Student: The target is a helix-turn-helix domain-containing protein from Bacillales, with this sequence: MQFGGILKAVRQKAGFSQEELAHRLNMNQSDISKIETDRKVPDAFTFIQWIQLTNTPEVMMAFLYGIDAFTIMSDFIQTIPIGGFIAWLFS

The starting binder is: SSPIEQLLQALMPFARDVEEDVIEDMKRFKRNAIAELARSTDPEERRELKRNIGILMLILIAREMAEAQ

Predicted starting complex, target first:
């Protein structure tokens, strides 16, 4: 599972073109395009620099807390009326 | 408020501005990951799927919260 769409969104929110971000990362623009379309997996250093350059620490925190978020929300399924929340999860 | 709730609120400005086609892609990835989890028996694969679903849920819920304001 790759998250190219999230990386595209953080780049766009920061106002960088693919070419501008590539320059700052010392990468080719084609590498940025491949990462954003899930055709290439960025290494950990590239991912961290991408988040730092775009100033989106909340997105980094989402990646760090993802397993905890799944656990908490999975537990809520057992305690919440089933129709609306379950439908949302599978939509 | 809990750490997850604080993170959701921090994600709201970001999630508000995500383009709709990216949101739809994230929803599709979430549905696919949930389906894969239902049939997976490999513990490492299951952990990765759960983490990915959690990431997607955080951002998509923050989007819903931002739209409700």
């Amino acid at each position: 599972m790759q998250f190219g769409g999230i990386l595209k969104a953080v780049r766009q929110k920061a106002g960088f073109s693919q070419e501008e971000l590539a320059h700052r990362l010392n990468m080719n623009q084609s590498d940025i395009s491949k990462i954003e379309t899930d055709r290439k997996v960025p290494d950990a250093f590239t991912f961290i620099q991408w988040i730092q350059l775009t100033n989106t620490p909340e997105v980094m925190m989402a990646f760090l807390y993802g397993i905890d978020a799944f656990t908490i929300m999975s537990d809520f399924i057992q305690t919440i009326p089933i129709g609306g929340f379950i439908a949302w999860l599978f939509s | 408020s809990s750490p997850i709730e604080q993170l959701l609120q921090a994600l709201m400005p970001f999630a508000r501005d995500v383009e709709e086609d990216v949101i739809e892609d994230m929803k599709r990835f979430k549905r696919n990951a949930i389906a894969e989890l239902a049939r997976s028996t490999d513990p490492e694969e299951r952990r990765e799927l759960k983490r990915n679903i959690g990431i997607l849920m955080l951002i998509l819920i923050a989007r819903e919260m931002a739209e409700a304001q």

Tutor: All the structures and outcomes here are model predictions, and none has been tested experimentally.

Student: The first mutant is L7E/K30M/M57P. Binder Leu7 in helix 1 rests on target Met61 and Tyr65, Lys30 in helix 2 hydrogen-bonds to the backbone of Trp88 and Leu89, and Met57 in helix 3 contacts Met73 and Leu89. Would this make binding worse or better?

Tutor: Much worse, by prediction, with no reliable complex emerging. Charge in a greasy contact, lost hydrogen bonds and proline in a helix could each contribute.

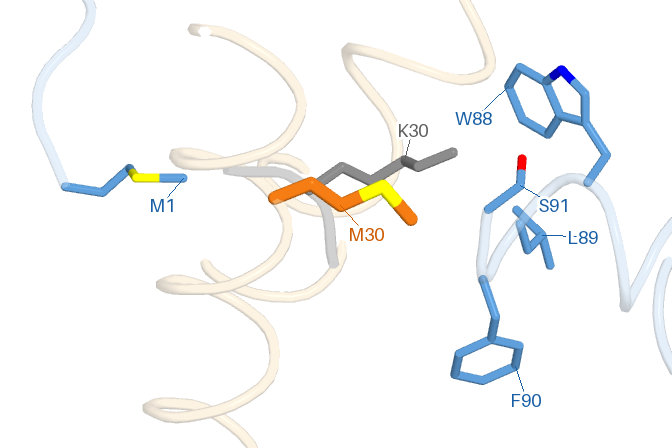
K30M overlaid on the earlier pose near target Trp88 and Leu89, with the old side chain gray, the new one orange and target residues blue. Dashes in these pictures mark polar contacts in a single prediction; the text counts only contacts that most of the models share.

Student: In binder helix 2, Phe29 contacts target Met1 and Ala33 has no stable partner; Arg47 in helix 3 grazes Ile67. Is binding gained or reduced with F29L/A33E/R47M?

Tutor: Gained, in the model, and this becomes the running best. Leu29 brushes target Gln2, Glu33 has no stable partner either, and Met47 packs against Ile67. That nonpolar pairing may help, but no replacement is isolated.

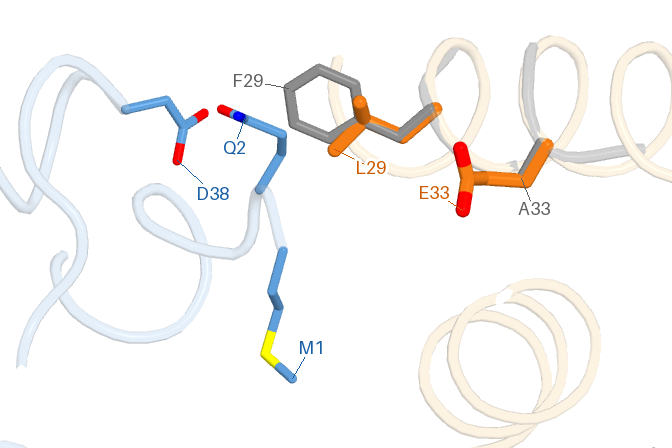
F29L and A33E near target Met1, Gln2 and Asp38.

Student: Binder Val18, in the loop after helix 1, touches target Ala9, while Lys30 lies against Trp88 and Leu89 and bonds to their backbone. Is V18P/K30E a gain-of-affinity change?

Tutor: No, predicted affinity falls sharply, and the binder has no dependable placement. Glutamate cannot donate lysine's hydrogen bonds, and proline may distort the loop.

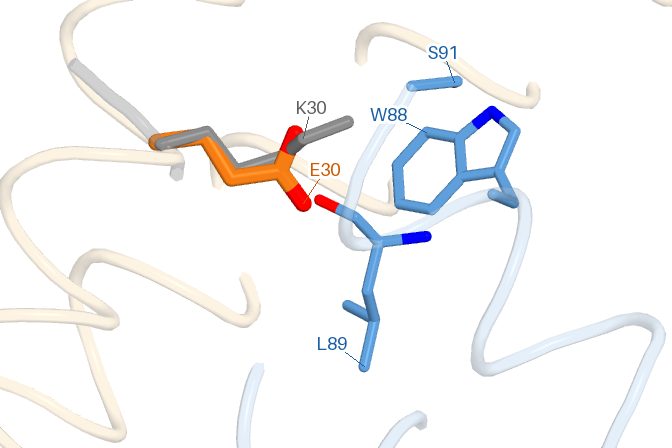
K30E overlaid on the earlier pose near target Trp88, Leu89 and Ser91.

Student: Binder Leu29 only skims target Gln2. Would L29D make binding worse or better?

Tutor: Worse, the model says. Asp29 contacts target Met1 and Glu33 bonds to the Met1 backbone, but binder Asn52 and Leu56 lose target Phe3. Losing that aromatic packing may outweigh the gains.

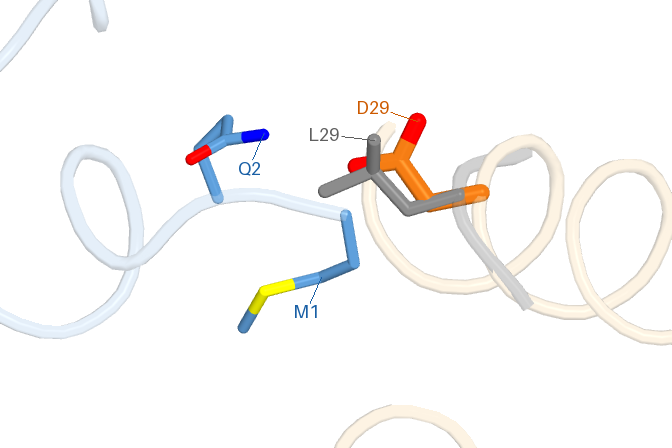
L29D beside target Met1 and Gln2.

Student: Ile55, in binder helix 3, sits against target Phe3 and Phe63. Is binding gained or reduced with I55A?

Tutor: Reduced, as computed. Ala55 touches target Ala62 and Phe63 but not Phe3. Other contacts shift, with binder Pro3 gaining Tyr65 and Ile4 losing Ile72. In this setting, alanine may leave space poorly filled.

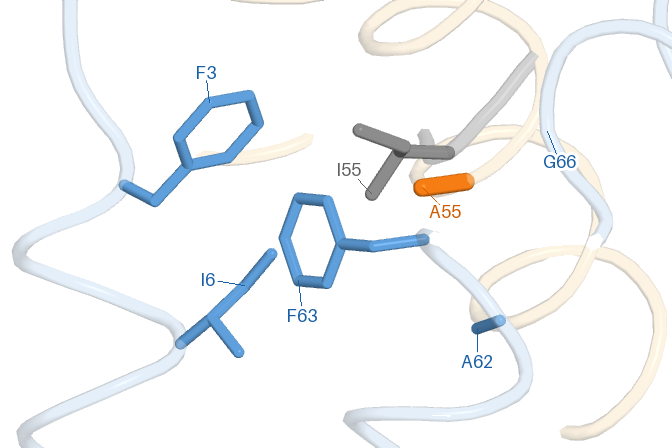
I55A among target Phe3, Ala62 and Phe63.

Student: Binder Asp17 in helix 1 forms a salt bridge with target Lys13, loop residue Glu19 hydrogen-bonds to Gln12, and Asn52 in helix 3 contacts Phe3. Does D17W/E19H/N52T raise affinity?

Tutor: No, it lowers predicted affinity. Trp17 lies across target Ala9, Gln12 and Lys13, His19 hardly reaches Gln12, and Thr52 keeps Phe3. The added packing perhaps fails to repay the lost salt bridge and hydrogen bond.

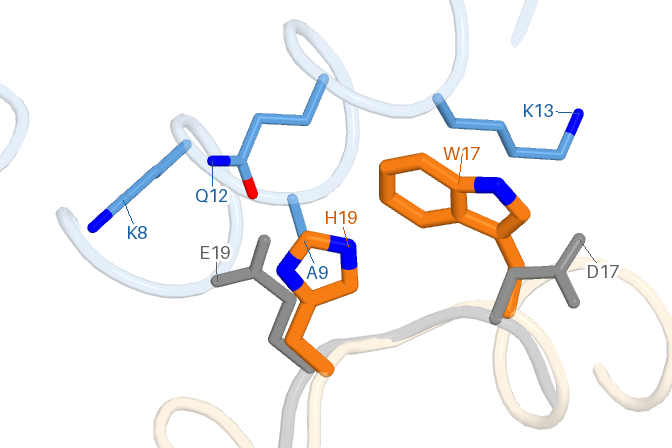
D17W and E19H near target Ala9, Gln12 and Lys13.

Student: In binder helix 2, Val22 touches target Gly5, and Arg31 contacts Phe90 and bonds to the Ser91 backbone. Glu64 in helix 3 hydrogen-bonds to Trp88. Would V22T/R31T/E64D be worse or better?

Tutor: Worse for modelled binding. Thr22 keeps target Gly5, but Thr31 only grazes Leu89, Asp64 has no lasting contact, and binder Lys30 loses its backbone bonds. The shorter side chains probably cannot reach the target's C-terminal end.

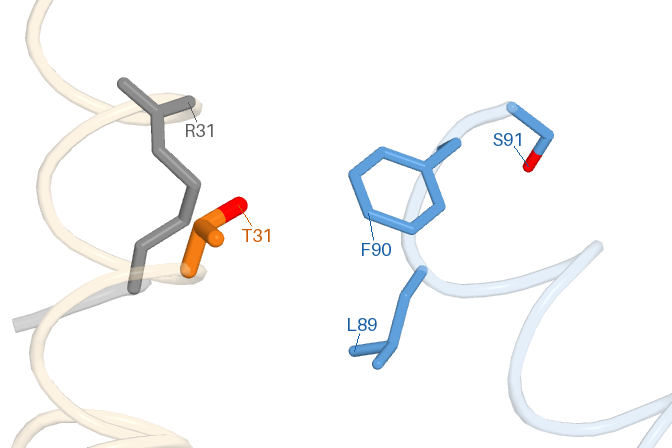
R31T near target Leu89, Phe90 and Ser91.

Student: Binder Ala10 in helix 1 skims target Glu58, Lys50 in helix 3 lies on Ile67 and Phe70, and Asn52 meets Phe3. Is binding gained or reduced with A10R/K50Y/N52I?

Tutor: Greatly reduced, in the prediction, with no trustworthy arrangement. A rigid ring or branched side chain might crowd helix 3's contact face, but the cause is unresolved.

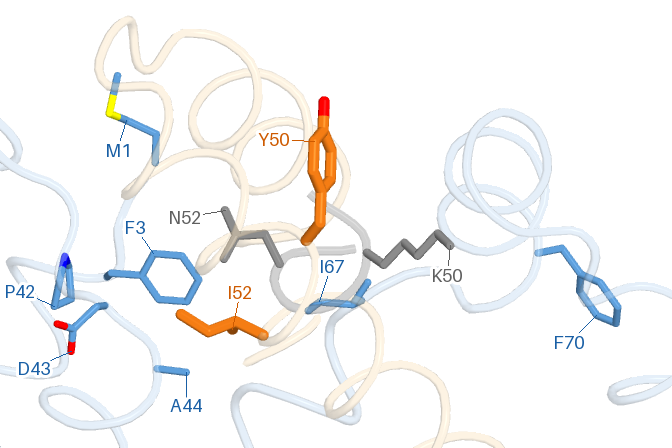
K50Y and N52I with target Phe3, Ile67 and Phe70.

Student: Take binder Asn52 alone, against target Phe3. Is N52D a gain-of-affinity replacement?

Tutor: No, computed affinity drops. Asp52 keeps target Phe3 and adds Met1, so the contacts don't explain it. A charge may be costly between these nonpolar side chains.

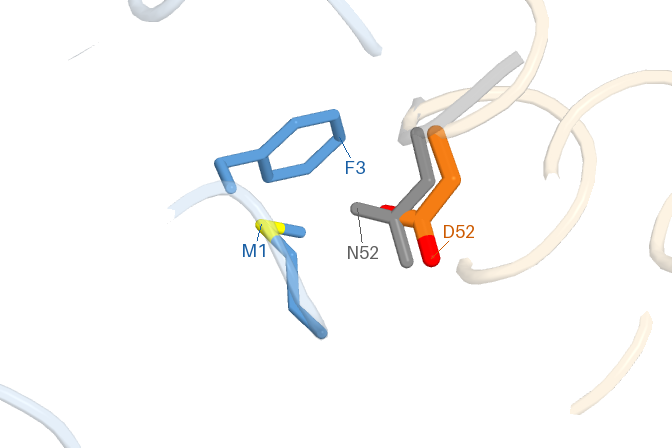
N52D beside target Met1 and Phe3.

Student: In binder helix 3, Ile55 contacts target Phe3 and Phe63, and Ile61 contacts Met73 and Trp88. Would I55A/I61G make binding worse or better?

Tutor: Better, by prediction, and both replacements enter the running best. Ala55 meets target Ala62 and Phe63, while Gly61 has no stable contact. Binder Ile34 gains Trp88 and Lys30 bonds to the Ser91 backbone, although Asp17's salt bridge disappears. Since I55A alone fares worse, I61G makes the difference alongside it, perhaps by letting the target's C-terminal helix settle differently.

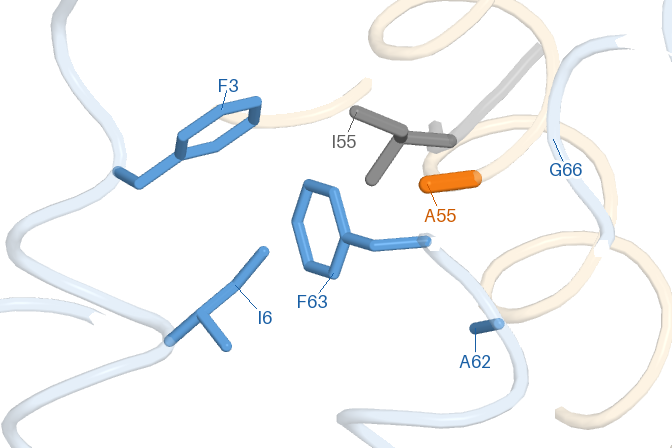
I55A with target Phe3, Ile6, Ala62 and Phe63.

Student: Binder Asn52 touches target Phe3, and Met57 now lies against Met73 and Trp88. Is binding gained or reduced with N52I/M57D?

Tutor: Heavily reduced, the model suggests, and it finds no convincing complex. Burying aspartate in that hydrophobic patch is a likely cost, though N52I also appears in an earlier mutant that fares as poorly.

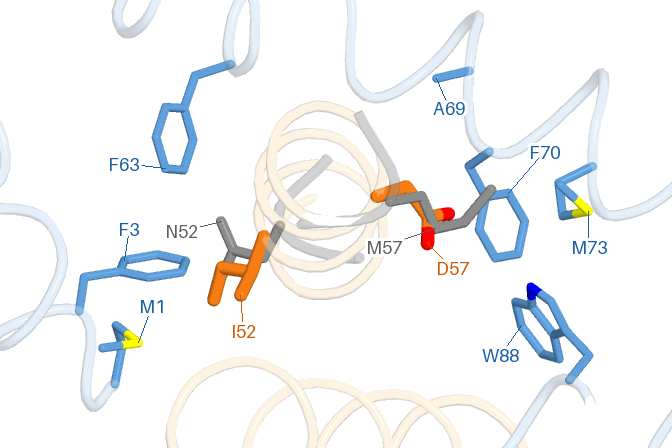
N52I and M57D overlaid on the earlier pose near target Phe3, Met73 and Trp88.

Student: Binder Ala10 grazes target Glu58, and Ala55 sits against Ala62 and Phe63. Does A10Y/A55M improve affinity?

Tutor: No, predicted affinity declines. Tyr10 contacts target Pro57 and Glu58, and Met55 adds Phe3 and Phe47, but binder Leu7 loses Glu58 and Lys30 loses its Ser91 bond. The extra bulk may displace contacts elsewhere.

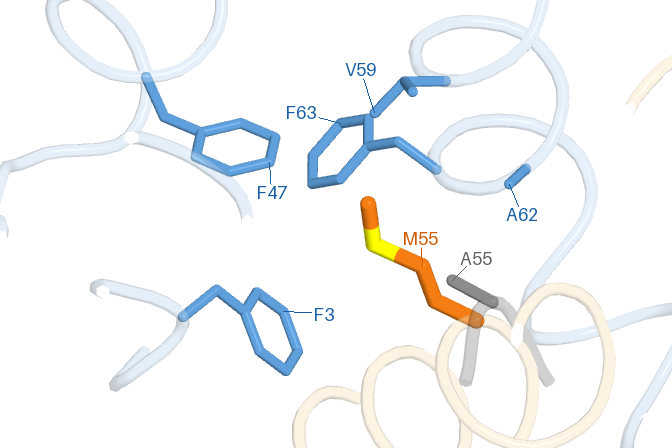
A55M among target Phe3, Phe47, Ala62 and Phe63.

Student: Binder Leu7 contacts target Glu58, Met61 and Tyr65, Leu37 in helix 2 rests on Phe70, and Gly54 in helix 3 skims Gly66, Ala69 and Phe70. Would L7Q/L37I/G54S be worse or better?

Tutor: Far worse for predicted binding, with no credible placement. Like glutamate before it, glutamine puts a polar group in position 7's largely greasy site. Serine may also crowd the close approach at 54.

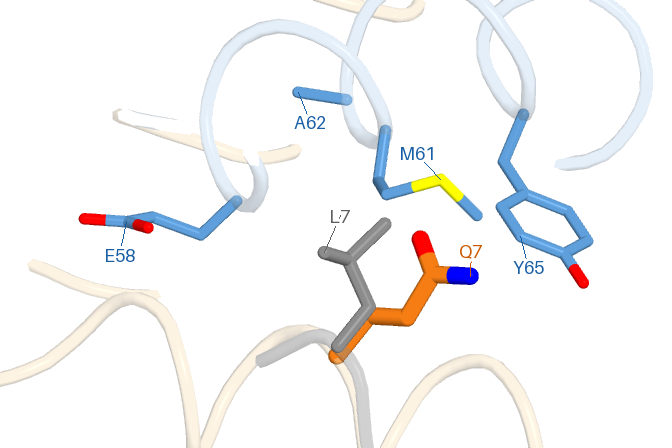
L7Q overlaid on the earlier pose near target Glu58, Met61 and Tyr65.

Student: Ile4, in binder helix 1, touches target Tyr65, Val22 touches Gly5, and Met47 touches Ile67. Is binding gained or reduced with I4L/V22T/M47R?

Tutor: Reduced, as modelled. Leu4 merely brushes target Ala69 and Ile72, Thr22 hardly meets Gly5, and Arg47 keeps Ile67. Binder Lys30 also loses its Trp88 bond. Looser packing at several sites may add up.

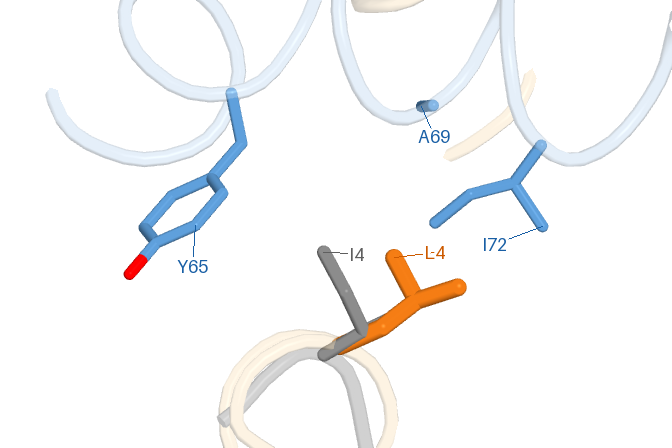
I4L near target Tyr65, Ala69 and Ile72.

Student: Lys27, in binder helix 2, contacts target Ser91, Asn52 contacts Phe3, and Met57 contacts Met73 and Trp88. Is K27V/N52S/M57L a gain-of-affinity change?

Tutor: No, computed affinity falls steeply, and no reliable complex appears. Leucine is still hydrophobic, so methionine's shape may matter at 57, but either other replacement could be responsible.

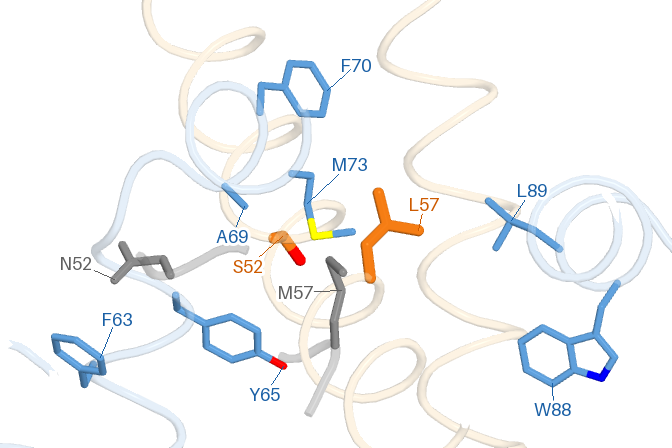
M57L and N52S with target Phe70, Met73 and Trp88.

Student: In the running best, binder Leu29 now lies against target Met1. Would L29D make binding worse or better here?

Tutor: Much better, by prediction, so it is carried forward. Asp29 contacts target Gln2 and hydrogen-bonds to the backbone of Gly4 and Gly5, despite the like charge of Asp38 nearby. Those glycines begin a helix, whose free backbone NH groups suit a carboxylate. The earlier L29D mutant lacks these bonds and differs only at 55 and 61, so I55A/I61G probably lets aspartate reach this site.

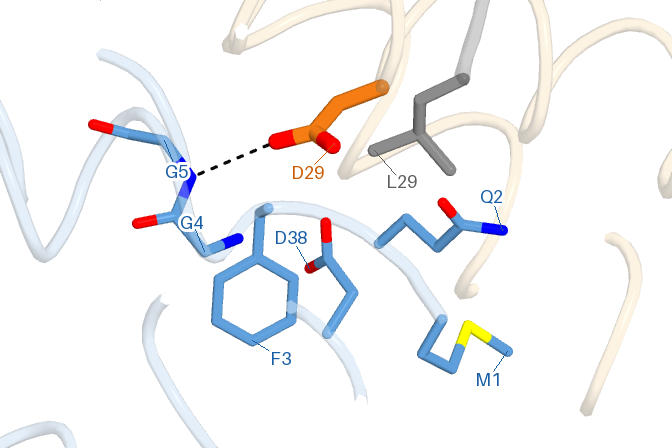
L29D near target Gln2, Gly4, Gly5 and Asp38.

Student: In binder helix 3, Arg51 lies on target Phe63 and Ile67, and Ala55 on Ala62 and Phe63. Is binding gained or reduced with R51M/A55K?

Tutor: Strongly reduced, in the model, with no dependable pose. Lysine likely forces charge and bulk into a nonpolar site, though losing arginine may also matter.

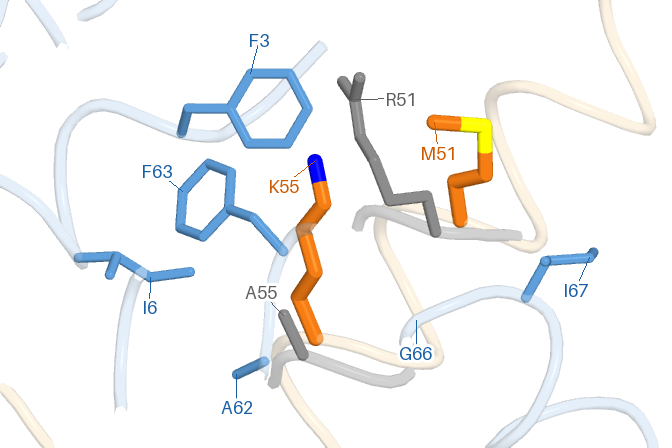
R51M and A55K near target Ala62, Phe63 and Ile67.

Student: Which design comes out best overall?

Tutor: The one carrying F29D/A33E/R47M/I55A/I61G. It has a confidently modelled interface and is predicted to bind far better than the start. Its sequence is: SSPIEQLLQALMPFARDVEEDVIEDMKRDKRNEIAELARSTDPEERMELKRNIGALMLILGAREMAEAQ

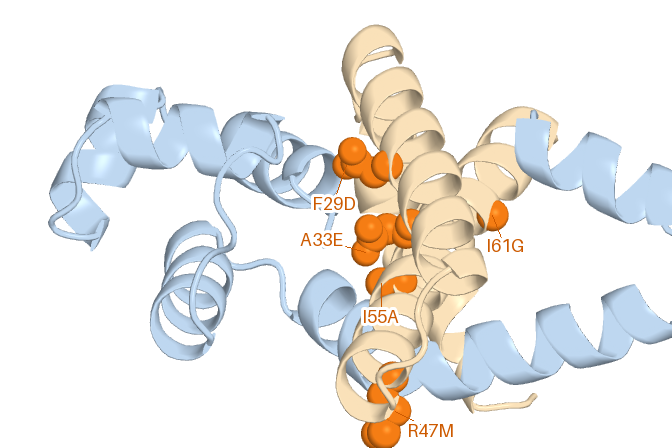
The whole final complex, with the target pale blue, the binder pale orange and the side chains that differ from the start as orange spheres.

Student: So what does this target want from a binder?

Tutor: The predictions favor a broad hydrophobic face. In helix 1, binder Leu7 covers target Met61 and Tyr65, Leu11 meets Ala62, and Phe14 meets Val10 and Val59. Binder Leu37, Ile53 and Met57 gather around target Phe70, with Met57 also reaching Met73 and Trp88, while Leu58 and Ile59 flank Ala62.

They also favor well-placed polar groups: binder Asp29 at the backbone of target Gly4 and Gly5, Glu33 at the Gln2 backbone, Asp17 opposite Lys13, and neutral Asn52 beside Phe3. The small Ala55 and Gly61 are favored as a pair, and Asp29 helps only in the design that has them.

The predictions argue against charge at 52 and, less firmly because those replacements come in groups, against polar residues at 7, replacing Met57, bulk or charge in place of Ala55, and shortening the side chains at 31 and 64.